The target was the DUF1090 domain-containing protein from Vibrio: MNKAVMCSAALTIGFSLSVFAQDEVKGCDAKELAVEQQLEYAKAQGNEHRIKGLEQALSAIQNECSEGELRQELQTEVEEKTKEVEEREEELVEAQHSGKADKIEKKRHKLAEAQQELLEAKRELEWNYGQ

The starting nanobody, numbered sequentially along its chain, was: QVQLVESGGGLVQPGGSLRLSCAASGFTFDRYGMNWVRQPPGKGLEWVSGINANGDSTVYADSVEGRFTIIRDNDKKMVYLQMTSLKTEDTAVYYCAKDFFYGSDDFGYAYTHEGQGTQVTVSS

Here is the predicted structure of the unmutated complex.
Amino acid sequence: MNKAVMCSAALTIGFSLSVFAQDEVKGCDAKELAVEQQLEYAKAQGNEHRIKGLEQALSAIQNECSEGELRQELQTEVEEKTKEVEEREEELVEAQHSGKADKIEKKRHKLAEAQQELLEAKRELEWNYGQ
Amino acid sequence: QVQLVESGGGLVQPGGSLRLSCAASGFTFDRYGMNWVRQPPGKGLEWVSGINANGDSTVYADSVEGRFTIIRDNDKKMVYLQMTSLKTEDTAVYYCAKDFFYGSDDFGYAYTHEGQGTQVTVSS
């Protein structure tokens, strides 16, 4: 699998990247690694303003990123998206009782969108803090 | 699955203007920063601009500051790049890119792009 976390790779079409899973770097450490990789790239390009911005981001991660807070935020997002799916399910049931085909299709689409958002939220939590 | 669809590219003369659009789906759009990146002909990917999740902080590469404006609409799940005073050096394929990390207050340092991009050609 190709590394596409920090930058696009022409070889990565429609795929999520997997470099962090293979390296077992997660959570705050993964943020730090990502900024460090971008910093090396910016230095190679001689982009001084980009370098300064990345150094500030690195310092902020090193001083302020908390595994407990990040875990809590991700768990809360999963809970919120779970509730949104439940709400869209109830709305679809209501639309089905109305018998209006356009309303049913609109609510089915909204439910599918909420389900995709929930799945992504769960993947983010599992990627960083699963097991 | 994350989907990002870019549009709005085209052929313009130097000094012209263009507005790029990006439609996003498959993730909680208002919890991630968004970026524009570009790939000039025969060159590597170059970061252009970033905007944080709620849209109140923006950052630009030196080469585009003052000429480009990044905008997001969280209700429509859209990102835009308003480009003015275009130069031949701005010729590139432009990609919309989602920050990789959830809820980041520091954006523009780890991102992925998923779309085909949109071609901008600035030529006399």
């Amino acid at each position: 699998m190709n590394k596409a976390v920090m930058c696009s790779a022409a070889l990565t079409i429609g795929f999520s990247l997997s470099v962090f899973a293979q390296d077992e770097v997660k959570g705050c450490d993964a943020k730090e690694l990502a900024v460090e990789q971008q910093l090396e790239y910016a230095k190679a390009q001689g982009n001084e303003h980009r370098i300064k911005g990345l150094e500030q981001a690195l310092s902020a991660i090193q001083n302020e990123c908390s595994e407990g807070e990040l875990r809590q935020e991700l768990q809360t997002e999963v809970e919120e998206k779970t509730k949104e799916v439940e709400e869209r399910e109830e709305e679809l049931v209501e639309a089905q009782h109305s018998g209006k085909a356009d309303k049913i299709e609109k609510k089915r689409h909204k439910l599918a969108e909420a389900q995709q958002e929930l799945l992504e939220a769960k993947r983010e939590l599992e990627w960083n803090y699963g097991q | 699955q994350v989907q990002l669809v870019e549009s709005g590219g085209g052929l313009v003369q130097p000094g012209g203007s263009l507005r790029l659009s990006c439609a996003a789906s498959g993730f909680t759009f208002d919890r991630y920063g968004m970026n524009w990146v570009r790939q000039p002909p025969g060159k590597g990917l170059e970061w252009v601009s970033g905007i944080n999740a709620n849209g109140d902080s923006t950052v630009y590469a030196d080469s585009v500051e003052g000429r480009f404006t990044i905008i997001r609409d969280n209700d429509k799940k859209m990102v835009y790049l308003q480009m003015t005073s275009l130069k031949t050096e701005d010729t590139a394929v432009y990609y919309c890119a989602k920050d990789f990390f959830y809820g980041s207050d520091d954006f523009g340092y780890a991102y992925t792009h998923e779309g085909q991009g949109t071609q901008v050609t600035v030529s006399s």

All structures and effects on binding described here came from computation, not from experiment.

## Trial 1: Y109E/H113Y

With Y109E/H113Y, the modelled interaction got weaker. Binder Y109 had rested against target V35 and I61, while binder H113 had no steady partner. Glutamate probably suited those nonpolar residues poorly, but the variant could not be placed reliably and the two effects could not be separated.

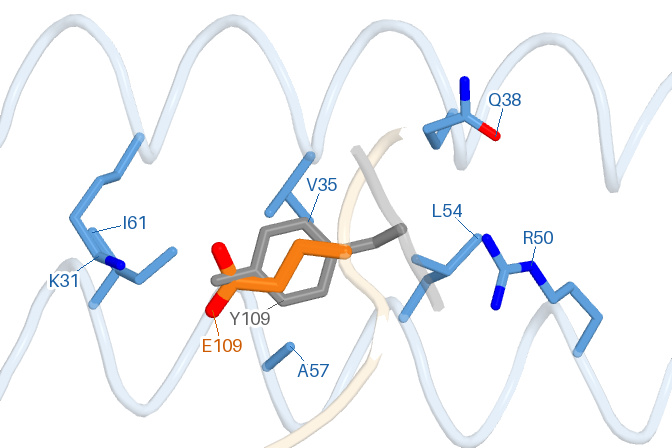
Y109E is shown with the old side chain in gray, the new in orange, and target residues including V35 and I61 in blue. Throughout, dashed lines are the polar contacts of just the one model drawn; a bond that most other predictions lack is treated as absent in the text.

## Trial 2: R31K/F101W

R31K/F101W was inferior to the start by the score. Binder R31 had formed a salt bridge with target E77, and binder F101 had lain against target A30, K31 and A34. Lysine's shorter reach or tryptophan's bulk may have mattered, though no dependable model of the complex emerged.

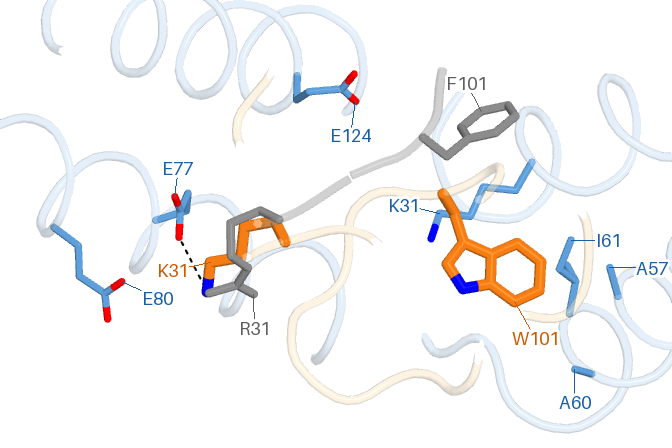
R31K/F101W is shown with target residues including K31, E77 and E80.

## Trial 3: F27N/Y111F

F27N/Y111F was predicted to be strongly deleterious. Binder F27 had only grazed target E117 and E120, and binder Y111 had brushed target A4, V5, M6, Q38 and R50. These faint contacts did not explain so large a loss, and the variant's position was uncertain.

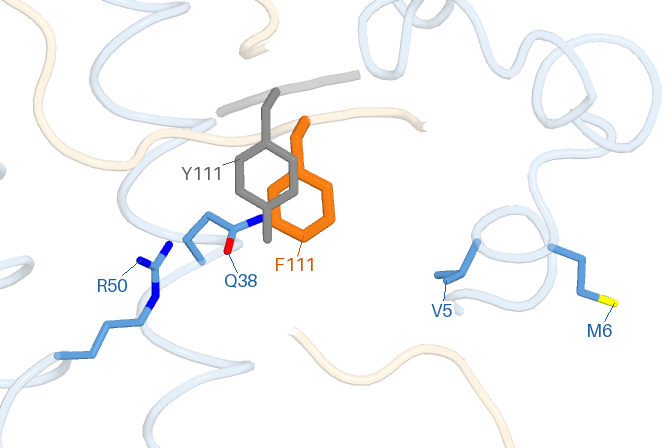
Y111F is shown with target V5, M6, Q38 and R50.

## Trial 4: T28R/Y102P

The modelled interface deteriorated sharply with T28R/Y102P. Both original residues had hydrogen-bonded to target E77. The threonine had also touched target K81, and the tyrosine target E73, L74 and E124. No reliable arrangement was found afterwards. Arginine may have been too long for the threonine's site, or proline may have distorted the binder's loop.

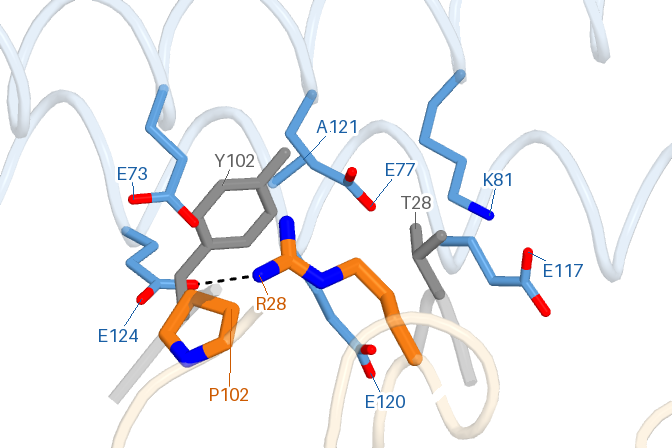
T28R/Y102P is shown with target residues including E73, E77, K81 and E124.

## Trial 5: T28L/Y109D

T28L/Y109D made the modelled interaction much weaker and left the binder's placement unresolved. Leucine lacked the hydroxyl that binder T28 could offer target E77, and aspartate put a charge where binder Y109 had met target V35 and I61. Either mismatch could have contributed.

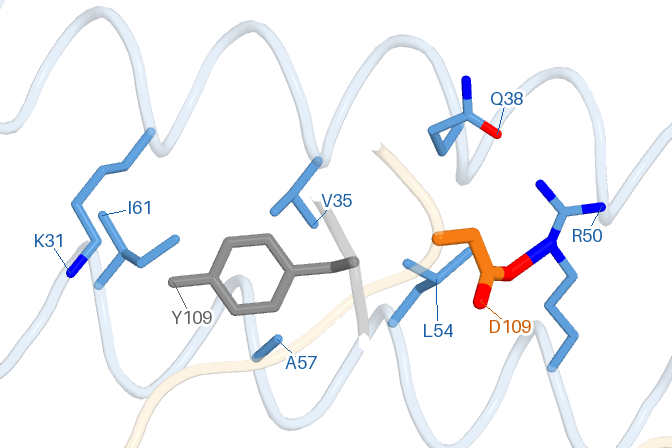
Y109D is shown with target residues including V35, Q38 and I61.

## Trial 6: G108D

G108D was far inferior by the score. The backbone of binder G108 had hydrogen-bonded to target R50. Although aspartate can pair with arginine, the variant yielded no trustworthy complex, suggesting that this position needed glycine's small size or backbone freedom.

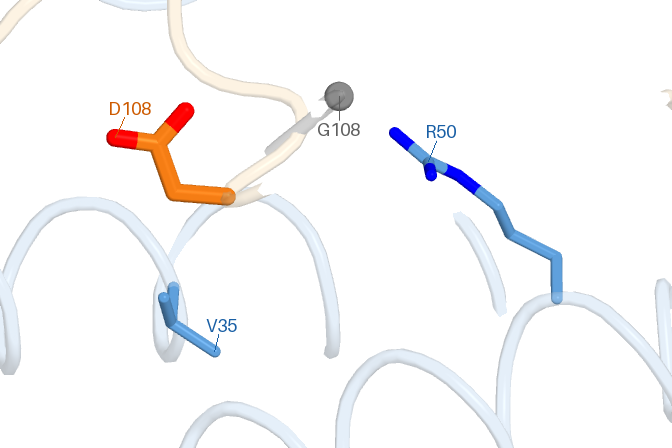
G108D is laid onto the earlier design's pose, beside target V35 and R50.

## Trial 7: Y32H

Y32H was predicted to be neutral and was not kept. Histidine, like the tyrosine before it, only skimmed target E124, and being mostly uncharged it probably offered that carboxylate little. Binder D106 lost its contact with target A57 at no evident cost.

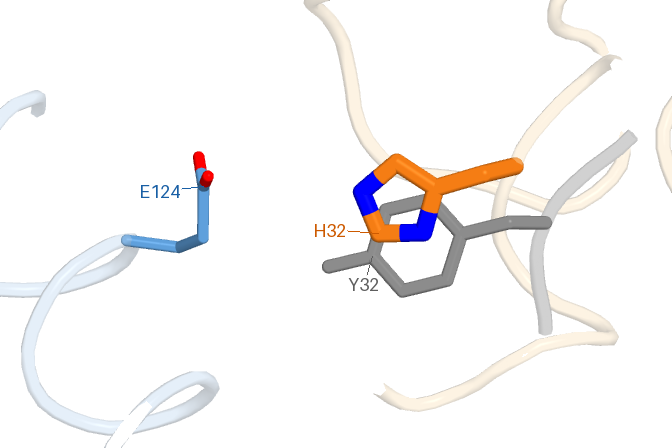
Y32H is shown with target E124.

## Trial 8: G26Y/T28Y

With G26Y/T28Y, the modelled interface deteriorated greatly. Binder G26 had made only glancing contact with target Q116 and E120, whereas binder T28 had fitted against target E77 and K81. Two added rings may have crowded these helical surfaces, but the resulting model was too uncertain to tell.

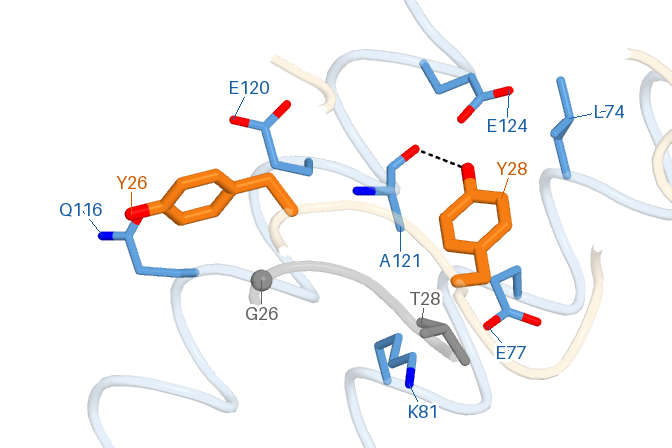
G26Y/T28Y is shown with target residues including E77, K81, Q116 and E120.

## Trial 9: Y32R/F100I

With Y32R/F100I, the modelled interaction got stronger, and this became the best design so far. Binder R32 formed a salt bridge with target E124, which the tyrosine had scarcely reached. Binder I100 had no steady partner, whereas the phenylalanine had touched target V5.

Elsewhere, binder Y102 moved its hydrogen bond from target E77 to E124, binder Y111 settled against target Q38, and binder D106 left target A57. The new charge pair on this acidic surface was a plausible source of the gain, but neither replacement was tested alone.

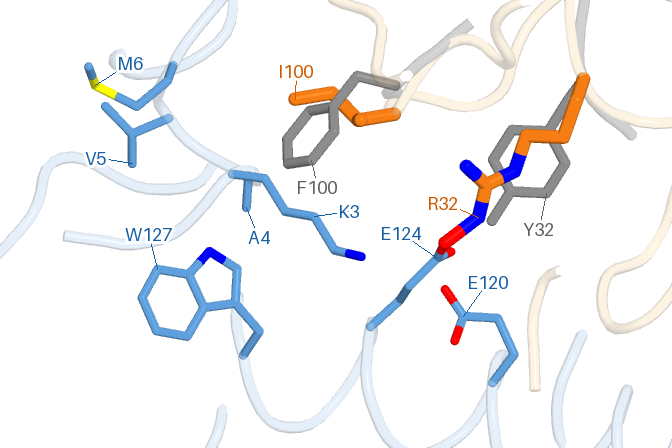
Y32R/F100I is shown with target residues including V5, E120 and E124.

## Trial 10: H113F

Added to Y32R/F100I, H113F was predicted to be highly deleterious. Neither histidine nor phenylalanine made steady contact with the target, yet the binder shifted, and its T28 gave up target E77 and K81 for a hydrogen bond to E120. The effect appeared indirect, and the contacts did not reveal what caused the shift.

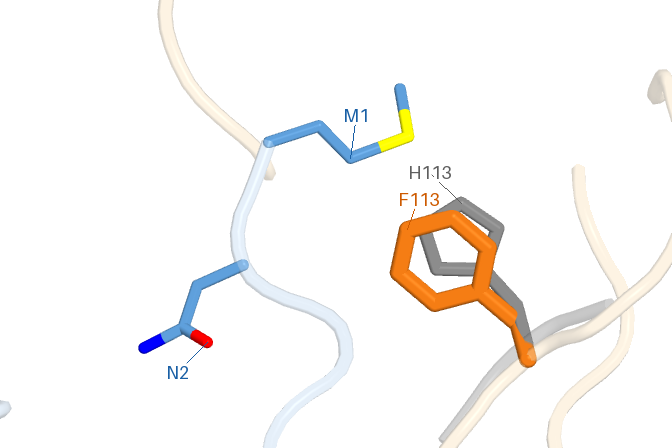
H113F is shown with target M1 and N2, with the old binder laid onto the new pose.

## Trial 11: Y109G

Y109G left the modelled interaction far weaker. In the best design so far, binder Y109 lay against target A34, V35 and Q38, whereas glycine only brushed target V35, Q38 and R50. The binder moved, its F101 reaching target A34 and its D62 losing target N47. This single replacement suggested that the tyrosine helped seat the binder on that helix.

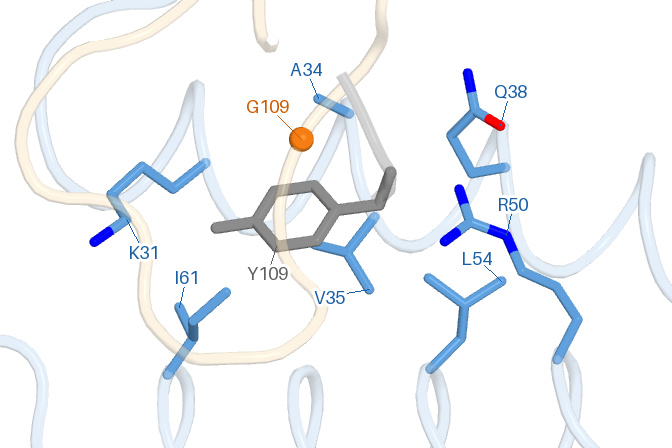
Y109G is shown with target residues including A34, V35, Q38 and R50.

## Trial 12: T28N/Y109F

By the score, T28N/Y109F was greatly inferior to the best design so far. Asparagine reshaped the polar side chain facing target E77 and K81, while phenylalanine removed the hydroxyl from the ring beside target A34, V35 and Q38. Both changes were chemically modest, yet no convincing complex resulted, and neither could be blamed alone.

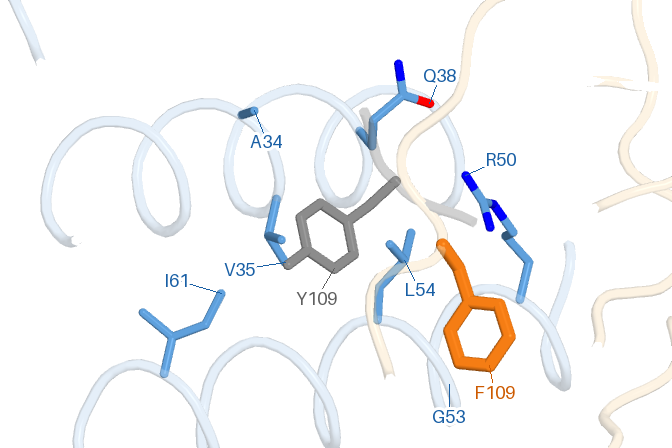
Y109F is shown with target residues including A34, V35 and Q38.

## Trial 13: Y102S

The modelled interface improved with Y102S, which was carried forward alongside Y32R/F100I. Binder Y102 had leaned on target L74 and E77 and hydrogen-bonded to E124, while serine made only light contacts. Binder R32 gained a salt bridge to target E77, binder R31 traded its own bridge to E77 for packing, and binder D62 gained packing against target H49. The smaller side chain may have given R32 room to engage both glutamates.

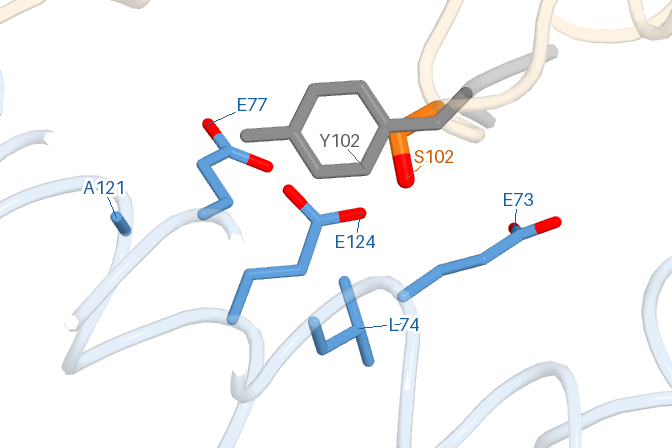
Y102S is shown with target E73, L74, E77, A121 and E124.

## Trial 14: F101M

F101M made the modelled interaction much weaker than that of Y32R/F100I/Y102S. Binder F101 had covered target A30 and K31, but methionine kept only K31. The binder shifted, its D106 losing a salt bridge and packing with target K31, and its D62 a backbone hydrogen bond to target N47. A flexible chain perhaps supported this arrangement less well than a flat ring.

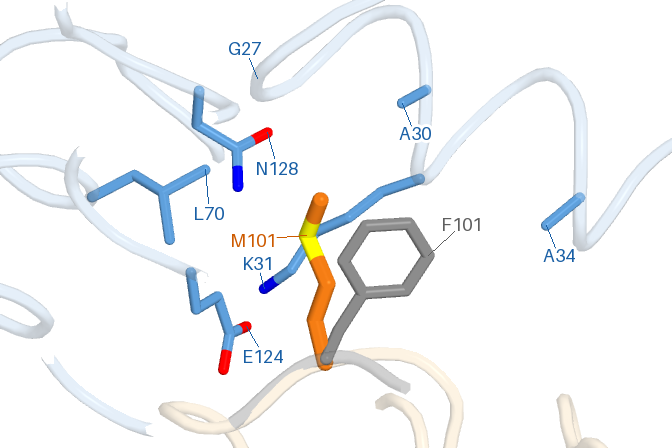
F101M is shown with target residues including A30, K31 and A34.

## Trial 15: F101I

F101I was predicted to be deleterious. Isoleucine retained the contacts with target A30 and K31 and added L70. However, binder D106 no longer packed against target K31, and binder Y109 exchanged target A34 and Q38 for L54. Shape therefore seemed to matter here as well as hydrophobicity.

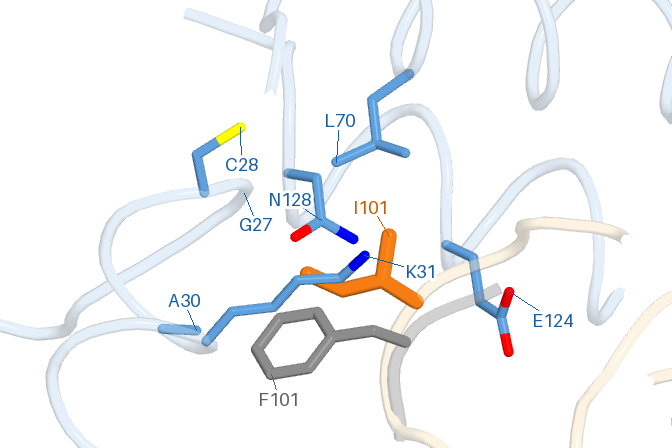
F101I is shown with target residues including A30, K31 and L70.

## Final design

The best design overall was Y32R/F100I/Y102S, far superior to the start by the score, with an interface predicted at moderate confidence.

Its sequence was: QVQLVESGGGLVQPGGSLRLSCAASGFTFDRRGMNWVRQPPGKGLEWVSGINANGDSTVYADSVEGRFTIIRDNDKKMVYLQMTSLKTEDTAVYYCAKDIFSGSDDFGYAYTHEGQGTQVTVSS

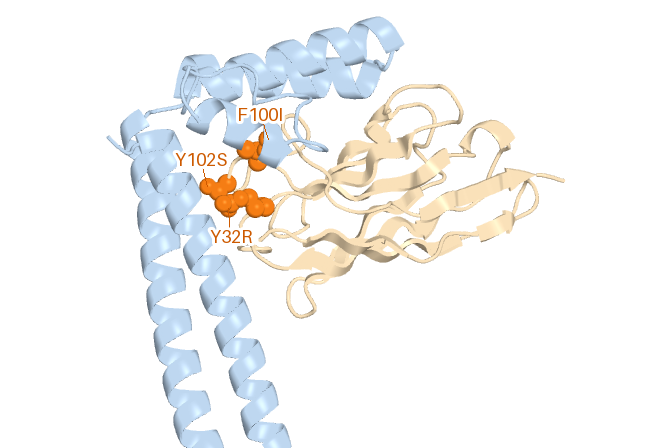
The final complex is shown with the target in pale blue, the binder in pale orange and the Y32R/F100I/Y102S side chains as orange spheres.

## What the predictions favored

Against the target's acidic helices, the predictions favored arginines at binder positions 31 and 32, the first pairing with target E80 and the second with E77 and E124. Nearby, they favored a small serine at binder position 102. Binder T28 hydrogen-bonded to target E77, and every variant replacing it fared much worse, though always with a second replacement present.

The preferred packing residues were aromatic: binder F101 on target A30 and K31, and binder Y109 on target A34, V35 and Q38. Binder G108 supplied a backbone hydrogen bond to target R50. Binder W47, D62, K77, D106 and Y111 also made contacts but were never varied alone.

The predictions argued against aliphatic side chains at binder position 101, aspartate at 108, glycine at 109 and phenylalanine at 113. Less directly, paired replacements also argued against acids at 109 and proline at 102.